# Reshaping a minibinder's interface with TsaE

The target is the tRNA threonylcarbamoyladenosine biosynthesis protein TsaE from a Paracoccaceae bacterium: MRELAYSLAPCLPQRGALLIKGPLGAGKTCFCRHLIQAKQVLEINHYEDVPSPTFTLIQTYQFDNSEIWHCDLYRINKSGELSELGLEEGFENALCLVEWPEKLDDAKINGLANIQIITNSNPDERELIFHSLSPRWKKFSNVFESIKF

The starting design is a 94-residue minibinder: GRLLISVESRRDGGGNEYEVRLRFLDDEDESLITMLKRYKRAIEDIIELFEELIEEDDDEDDKEYLQRYKKAYKKAEELLEEEEEKERRRRRRR

Structure prediction before any mutation:
């Protein structure tokens, strides 16, 4: 998981949304943490803990020319609460990494991509399905497809 | 452990829809030194990817990504040396 995220971080778009789907304990927060930490290490020579945003709902991370919002919508019960979080502004001005995105209206998000994490009976095995309709994610998809560990 | 099991990809009509399915072994905590060594190798492969893409189309976006990955490789080398020096200092307990 860490090596994969570090390989992908340089080709992250500066704005948009990456929606992270998967069951509890599948590694959603772990994947997001590694993406953020990889970008910190590579761009600003900094390495820090990335706490889960489950309680804070949104954590923001500043870079020289961009910003990442790490979001967890698990605790959101009503779609009206999404408007109060300012996520629409986040999608337009930052790169949002969103865990538990099922309450979102995907059709309203520009620069959208999805990663679905799938587990199976082998506890060491993971399957990630990347999907996007947005040209903004094309180079990310090329790197994702080219991965060799 | 084995890391990569399979990669499958699909592109639909219109040219902008992408699906990539990656299956791998995600086993255990690894040291930062071990991760950085693997990461350097992975970056080499990604650099080759963009060099090949540039030869095909000479795309300015691909040139920018190539420079990002070259910078990432140099950064990984610096971090690896720094971490190995920290390891040597910890072993000299005085």
């Amino acid at each position: 998981m860490r090596e994969l995220a570090y390989s992908l971080a340089p080709c992250l778009p500066q704005r948009g949304a990456l929606l992270i789907k998967g069951p509890l304990g599948a590694g959603k927060t772990c994947f997001c943490r590694h993406l953020i930490q990889a970008k910190q290490v590579l761009e600003i020579n900094h390495y820090e803990d990335v706490p889960s945003p489950t309680f804070t709902l949104i954590q923001t991370y500043q870079f020289d020319n961009s910003e990442i919002w790490h979001c967890d919508l698990y605790r959101i019960n009503k779609s009206g609460e999404l408007s109060e979080l300012g996520l629409e502004e986040g999608f337009e001005n930052a790169l949002c990494l969103v865990e538990w995105p099922e309450k979102l209206d995907d059709a309203k998000i520009n620069g959208l991509a999805n990663i679905q994490i799938i587990t199976n009976s082998n506890p060491d095995e993971r399957e990630l399905i990347f999907h996007s309709l947005s040209p903004r994610w094309k180079k990310f998809s090329n790197v994702f497809e080219s991965i060799k560990f | 452990g084995r890391l990569l099991i399979s990669v499958e990809s699909r592109r639909d009509g219109g040219g902008n829809e992408y699906e990539v399915r990656l299956r791998f072994l995600d086993d255990e905590d690894e040291s930062l030194i071990t991760m950085l060594k693997r990461y350097k190798r992975a970056i080499e492969d990604i650099i080759e990817l963009f060099e090949e893409l540039i030869e095909e189309d000479d795309d300015e976006d691909d040139k920018e990504y190539l420079q990002r990955y070259k910078k990432a490789y140099k950064k990984a080398e610096e971090l690896l040396e720094e971490e190995e020096e920290k390891e040597r200092r910890r072993r000299r307990r005085r």

The binder's second strand pairs with the target's backbone from R126 to S132, while its two helices face target helices around Y6, L42 and V143. All structures and outcomes here are computed predictions that no experiment has verified.

## The strand pairing and its surroundings

The first mutant changes Y to I at position 18 and F to E at position 24, both in the second strand. Binder Y18 rests against target K138 and S141, and F24 nestles among target M1, L4, R126, L128 and F149.

These substitutions are expected to weaken the complex greatly and are dropped. No reliable bound structure emerges. Burying a charge in mostly oily surroundings is a plausible cause, though position 18 may contribute.

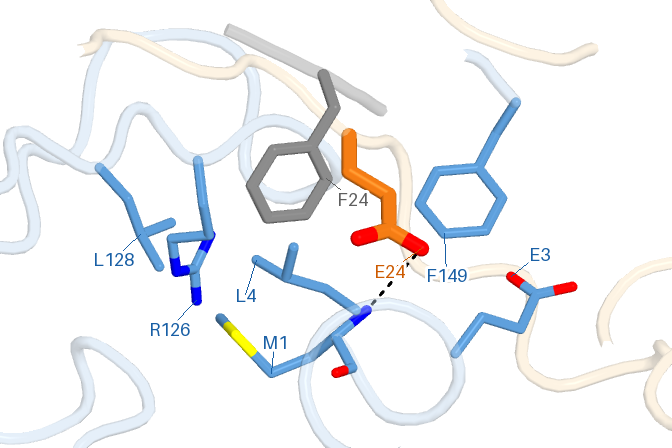
F to E at position 24, with the old side chain gray, the new one orange, and target M1, L4, R126, L128 and F149 blue. These views use one predicted model apiece and draw its polar contacts as dashes; some don't hold up in repeat predictions, and the text doesn't count them.

Next come S to D at position 9, in the first strand, and D to F at position 45, in the first helix. Binder S9 hydrogen-bonds to target E145, while D45 grazes target K148.

If both are introduced, binding is predicted to weaken, so the starting design stays. F45 leans on target K148, but D9 trades a hydrogen bond for probable repulsion from target E145.

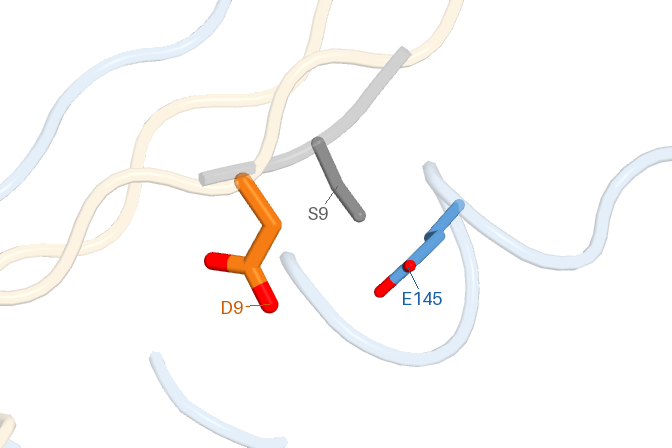
S to D at position 9, beside target E145.

Another mutant changes N to D at loop position 16 and Y to W at position 18. Binder N16 skims target S132 through P135, and Y18 pairs with the backbone of target S132.

Its predicted class is affinity-neutral, and it is not kept. W18 preserves the tyrosine's contacts and D16 stays peripheral, suggesting that position 18 accepts another aromatic ring.

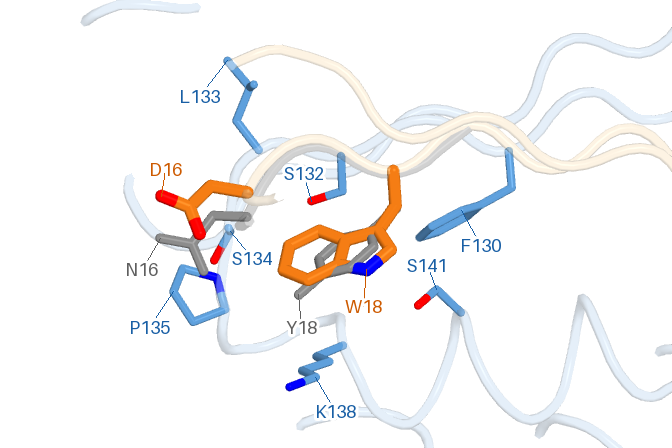
Y to W at position 18 and N to D at position 16, near target S132, L133, K138 and S141.

Now take F to I at position 24, F to D at position 50 and Y to M at position 69. Binder F24 sits by target L128. On the helices, F50 touches target V143, and Y69 touches target P10 and hydrogen-bonds to the backbone of target S7.

Against the best design so far, predicted binding is judged far worse, and the mutant is discarded. It cannot be placed reliably on the target, perhaps because losing three aromatic rings removes too much packing.

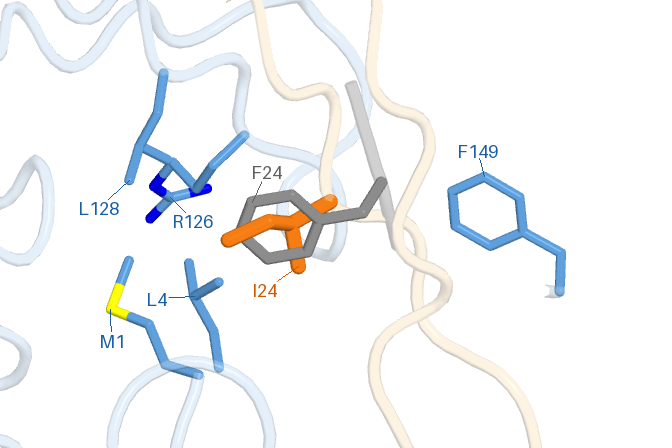
F to I at position 24, among target M1, L4, R126, L128 and F149.

The next substitutions are L to V at position 4, Y to F at position 18 and L to K at position 25. Binder L4, in a loop, touches target F149; Y18 touches target K138 and S141; and L25 lies against target D124 and E125.

Per the model, the trio probably boosts affinity, and it becomes the best design so far. V4 adds target I147, F18 keeps the old contacts, and K25 only brushes target D124. Binder L3 gains a backbone hydrogen bond to target F149, so a better-held target tail may explain the gain.

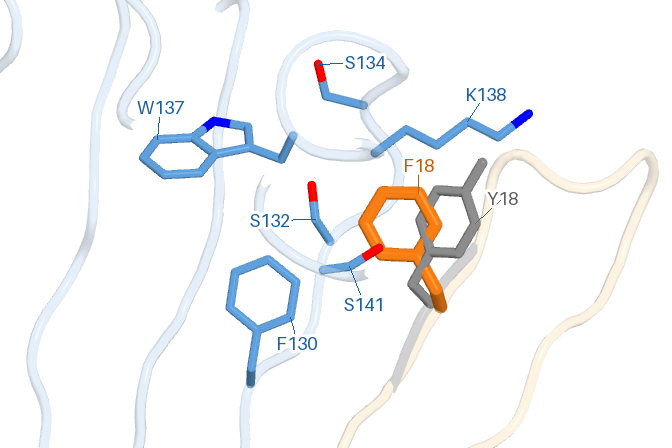
Y to F at position 18, near target S132, K138 and S141.

On this background come V to F at position 4, F to D at position 24 and A to L at position 42. Binder V4 and first-helix A42 both touch target F149, while F24 meets target M1, L4, R126 and L128.

Expect a much weaker complex from these substitutions, none of which is retained. The model finds no dependable bound arrangement. A buried aspartate or crowding around target F149 could be responsible.

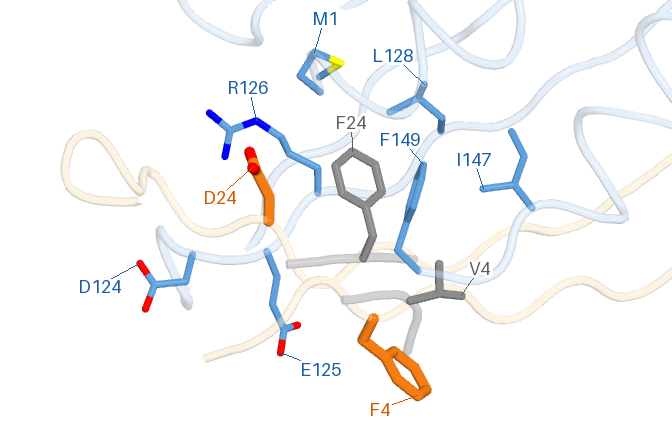
F to D at position 24 and V to F at position 4, laid onto the earlier design's pose near target M1, L128, I147 and F149.

Consider N to E at position 16 with D to E at position 62. Binder N16 lies loosely by target L133, and second-helix D62 forms a salt bridge with target K139.

With both introduced, modelled binding weakens, and the pair is dropped. The salt bridge survives and E16 remains peripheral, so local contacts do not explain the result. Elsewhere, binder L3 loses its hydrogen bond to target F149.

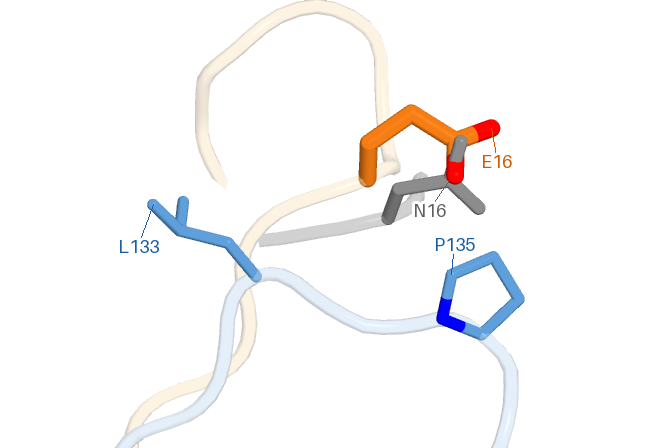
N to E at position 16, beside target L133 and P135.

## The helical face

In the first helix, a mutant changes Y to W at position 39 and A to S at position 42. Binder Y39 lies against target Y6 and hydrogen-bonds to its backbone, while A42 touches target F149.

The prediction classes this mutant as affinity-enhancing, and it is carried forward. W39 keeps the hydrogen bond and also reaches target S7 and L42, while S42 hydrogen-bonds to target S7. The broader ring and the added hydroxyl may both help.

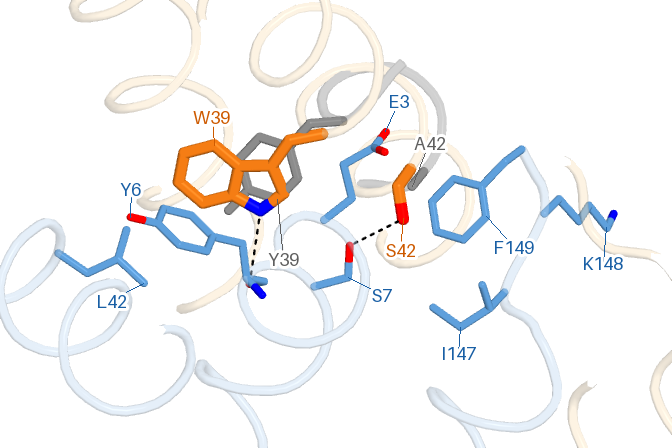
Y to W at position 39 and A to S at position 42, with target Y6, S7 and L42.

Next are E to F at loop position 30 and Y to F at position 69. Binder E30 sits near the like-charged target E3, and Y69 hydrogen-bonds to the backbone of target S7.

Compared with the best design so far, computed binding is worse, so neither stays. F30 now rests on target E3. F69 retains its packing but loses the hydrogen bond, which suggests that the tyrosine hydroxyl matters.

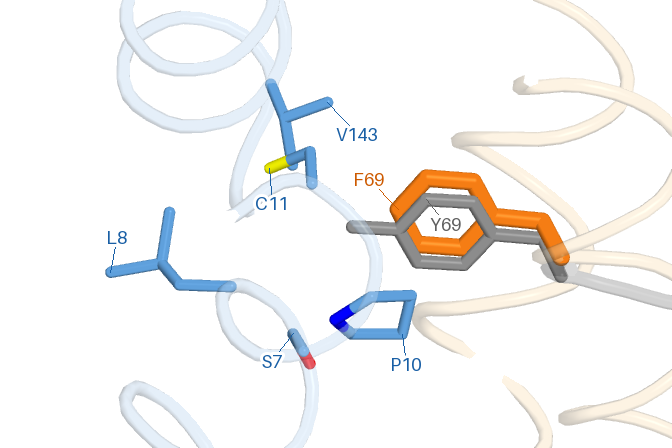
Y to F at position 69, near target S7, P10, C11 and V143.

Another mutant changes L to A at position 32 and L to V at position 79, one in each helix. These leucines lightly touch target R2 and V41, respectively.

The model says this probably lowers affinity, and the leucines remain. Neither smaller residue holds a steady target contact. Such marginal losses explain little, although valine is also less suited to helices.

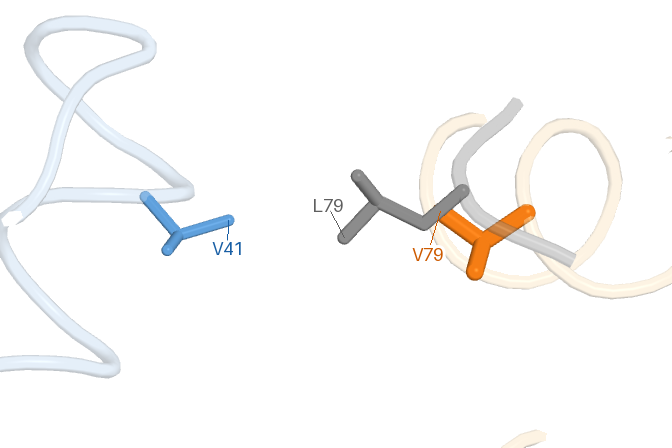
L to V at position 79, with target V41.

## Around the target's chain ends

Two loop substitutions follow: R to W at position 2 and E to A at position 17. Binder R2 touches target F149, and E17 hydrogen-bonds to target H131.

The pair is expected to weaken the complex and is set aside. W2 adds target M1 and L4, while A17 makes a backbone hydrogen bond to target S141. Lost hydrogen bonds to target H131 and, from binder R11, to target N142 may outweigh these gains.

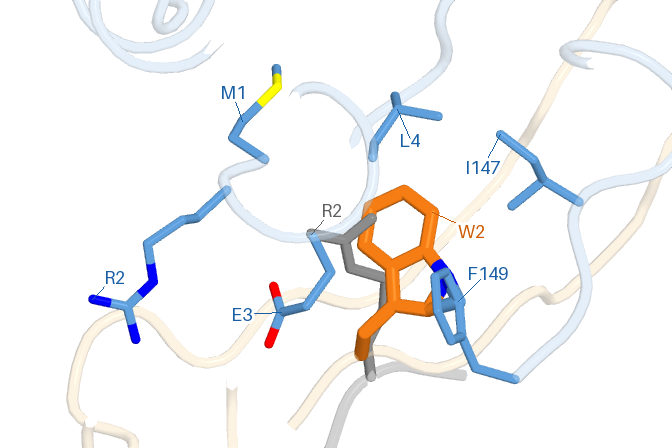
R to W at position 2, near target M1, L4 and F149.

Now combine R to Y at position 11, F to R at position 24 and E to F at position 30. Binder R11, in the first strand, hydrogen-bonds to target S141 and N142 and forms a salt bridge with target E145. F24 occupies its mostly oily site, and E30 neighbours target E3.

If these are introduced, predicted binding weakens sharply, so they are rejected. R24 forms a salt bridge with target E3 and keeps its backbone pairing, but the ring's packing disappears. Y11 makes no lasting contact, F30 grazes target R2, and binder V4 releases the target's tail. One new charge pair apparently cannot compensate.

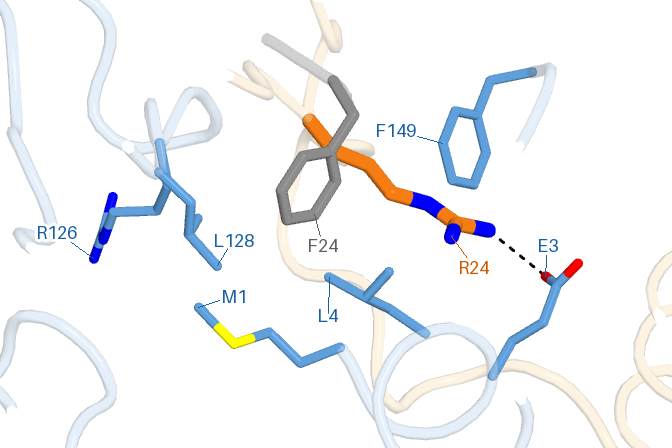
F to R at position 24, with target M1, E3, L4, R126 and L128.

The next mutant changes L to D at position 32 and Y to I at position 65. Binder L32 brushes target R2, and second-helix Y65 touches target C11 and K139.

It is classed as affinity-neutral in the model and is not adopted. D32 gains a salt bridge with target R2 while I65 loses target C11, effects that may cancel.

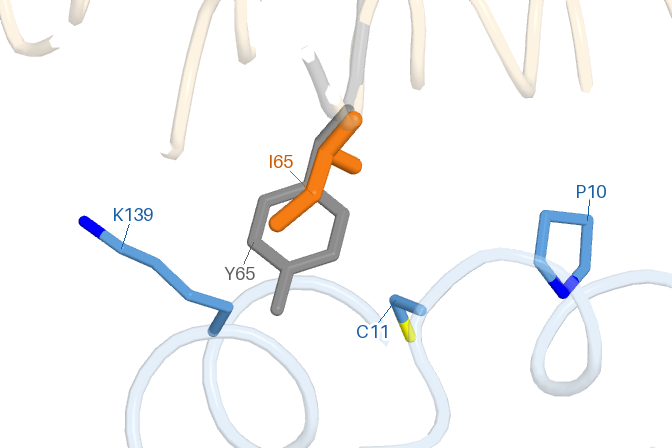
Y to I at position 65, near target P10, C11 and K139.

Take R to N at position 2, D to A at position 45 and L to G at position 49. Binder R2 touches target F149, D45 skims target K148, and first-helix L49 covers target N142 and V143.

Predicted binding is judged worse than for the best design so far, which stands. A45 settles against target K148, but N2 hardly reaches target F149 and G49 loses contact. Reduced packing and glycine's tendency to loosen helices are plausible causes.

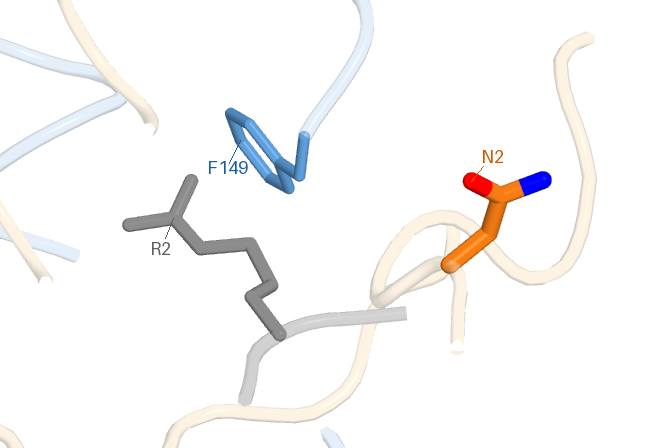
R to N at position 2, beside target F149, with the old binder laid onto the new pose.

Another mutant changes D to E at loop position 26 and M to F at first-helix position 35. Binder D26 touches target M1 and R126 and hydrogen-bonds to the backbones of target M1 and D124. M35 lies across target R2, E3 and Y6.

Per the model, these substitutions probably boost affinity, and both are kept. E26 preserves the hydrogen bonds and adds packing against target D124, while F35 meets the same partners as methionine. Longer reach or a more rigid contact surface may help.

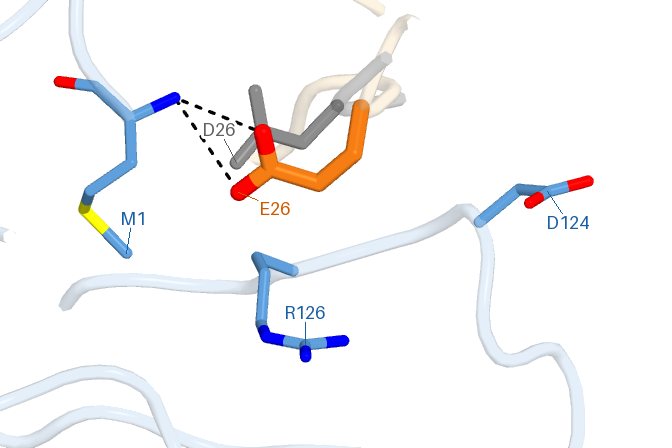
D to E at position 26, with target M1, D124 and R126.

## The whole interface

That mutant is the best design overall, predicted to bind far better than the start. It carries V4, F18, K25, E26, F35, W39 and S42.

Its sequence is: GRLVISVESRRDGGGNEFEVRLRFKEDEDESLITFLKRWKRSIEDIIELFEELIEEDDDEDDKEYLQRYKKAYKKAEELLEEEEEKERRRRRRR

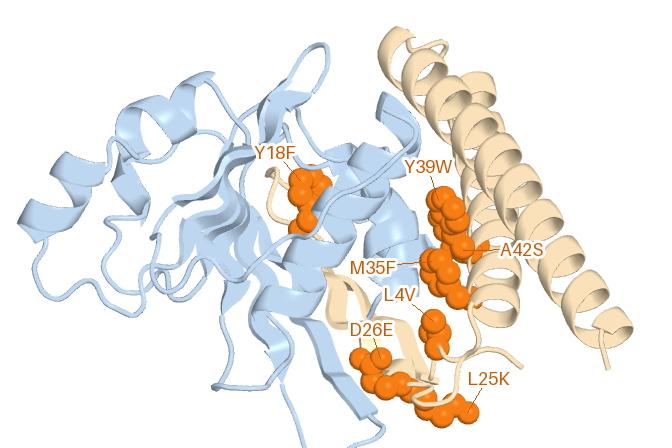
The final complex, with the target pale blue, the binder pale orange and side chains that differ from the start as orange spheres.

The predictions favor a binder strand paired with target R126 through S132, bearing an aromatic ring at position 18, hydrophobic residues at 20 and 22, and phenylalanine at 24. Every mutant replacing F24 fares far worse, though each includes other substitutions. Binder positions 2 to 4 hold the target's tail, with compact valine at 4.

On the binder's helices, the favored combination is F35 and W39 against target Y6, S42 and Y69 hydrogen-bonded to target S7, and L49 against target V143. Polar partners complete the site: binder S9 and R11 for target E145, and binder E17 for target H131. The predictions argue against charge at position 24, an acid facing target E145, and trimming the helices' hydrophobic side chains.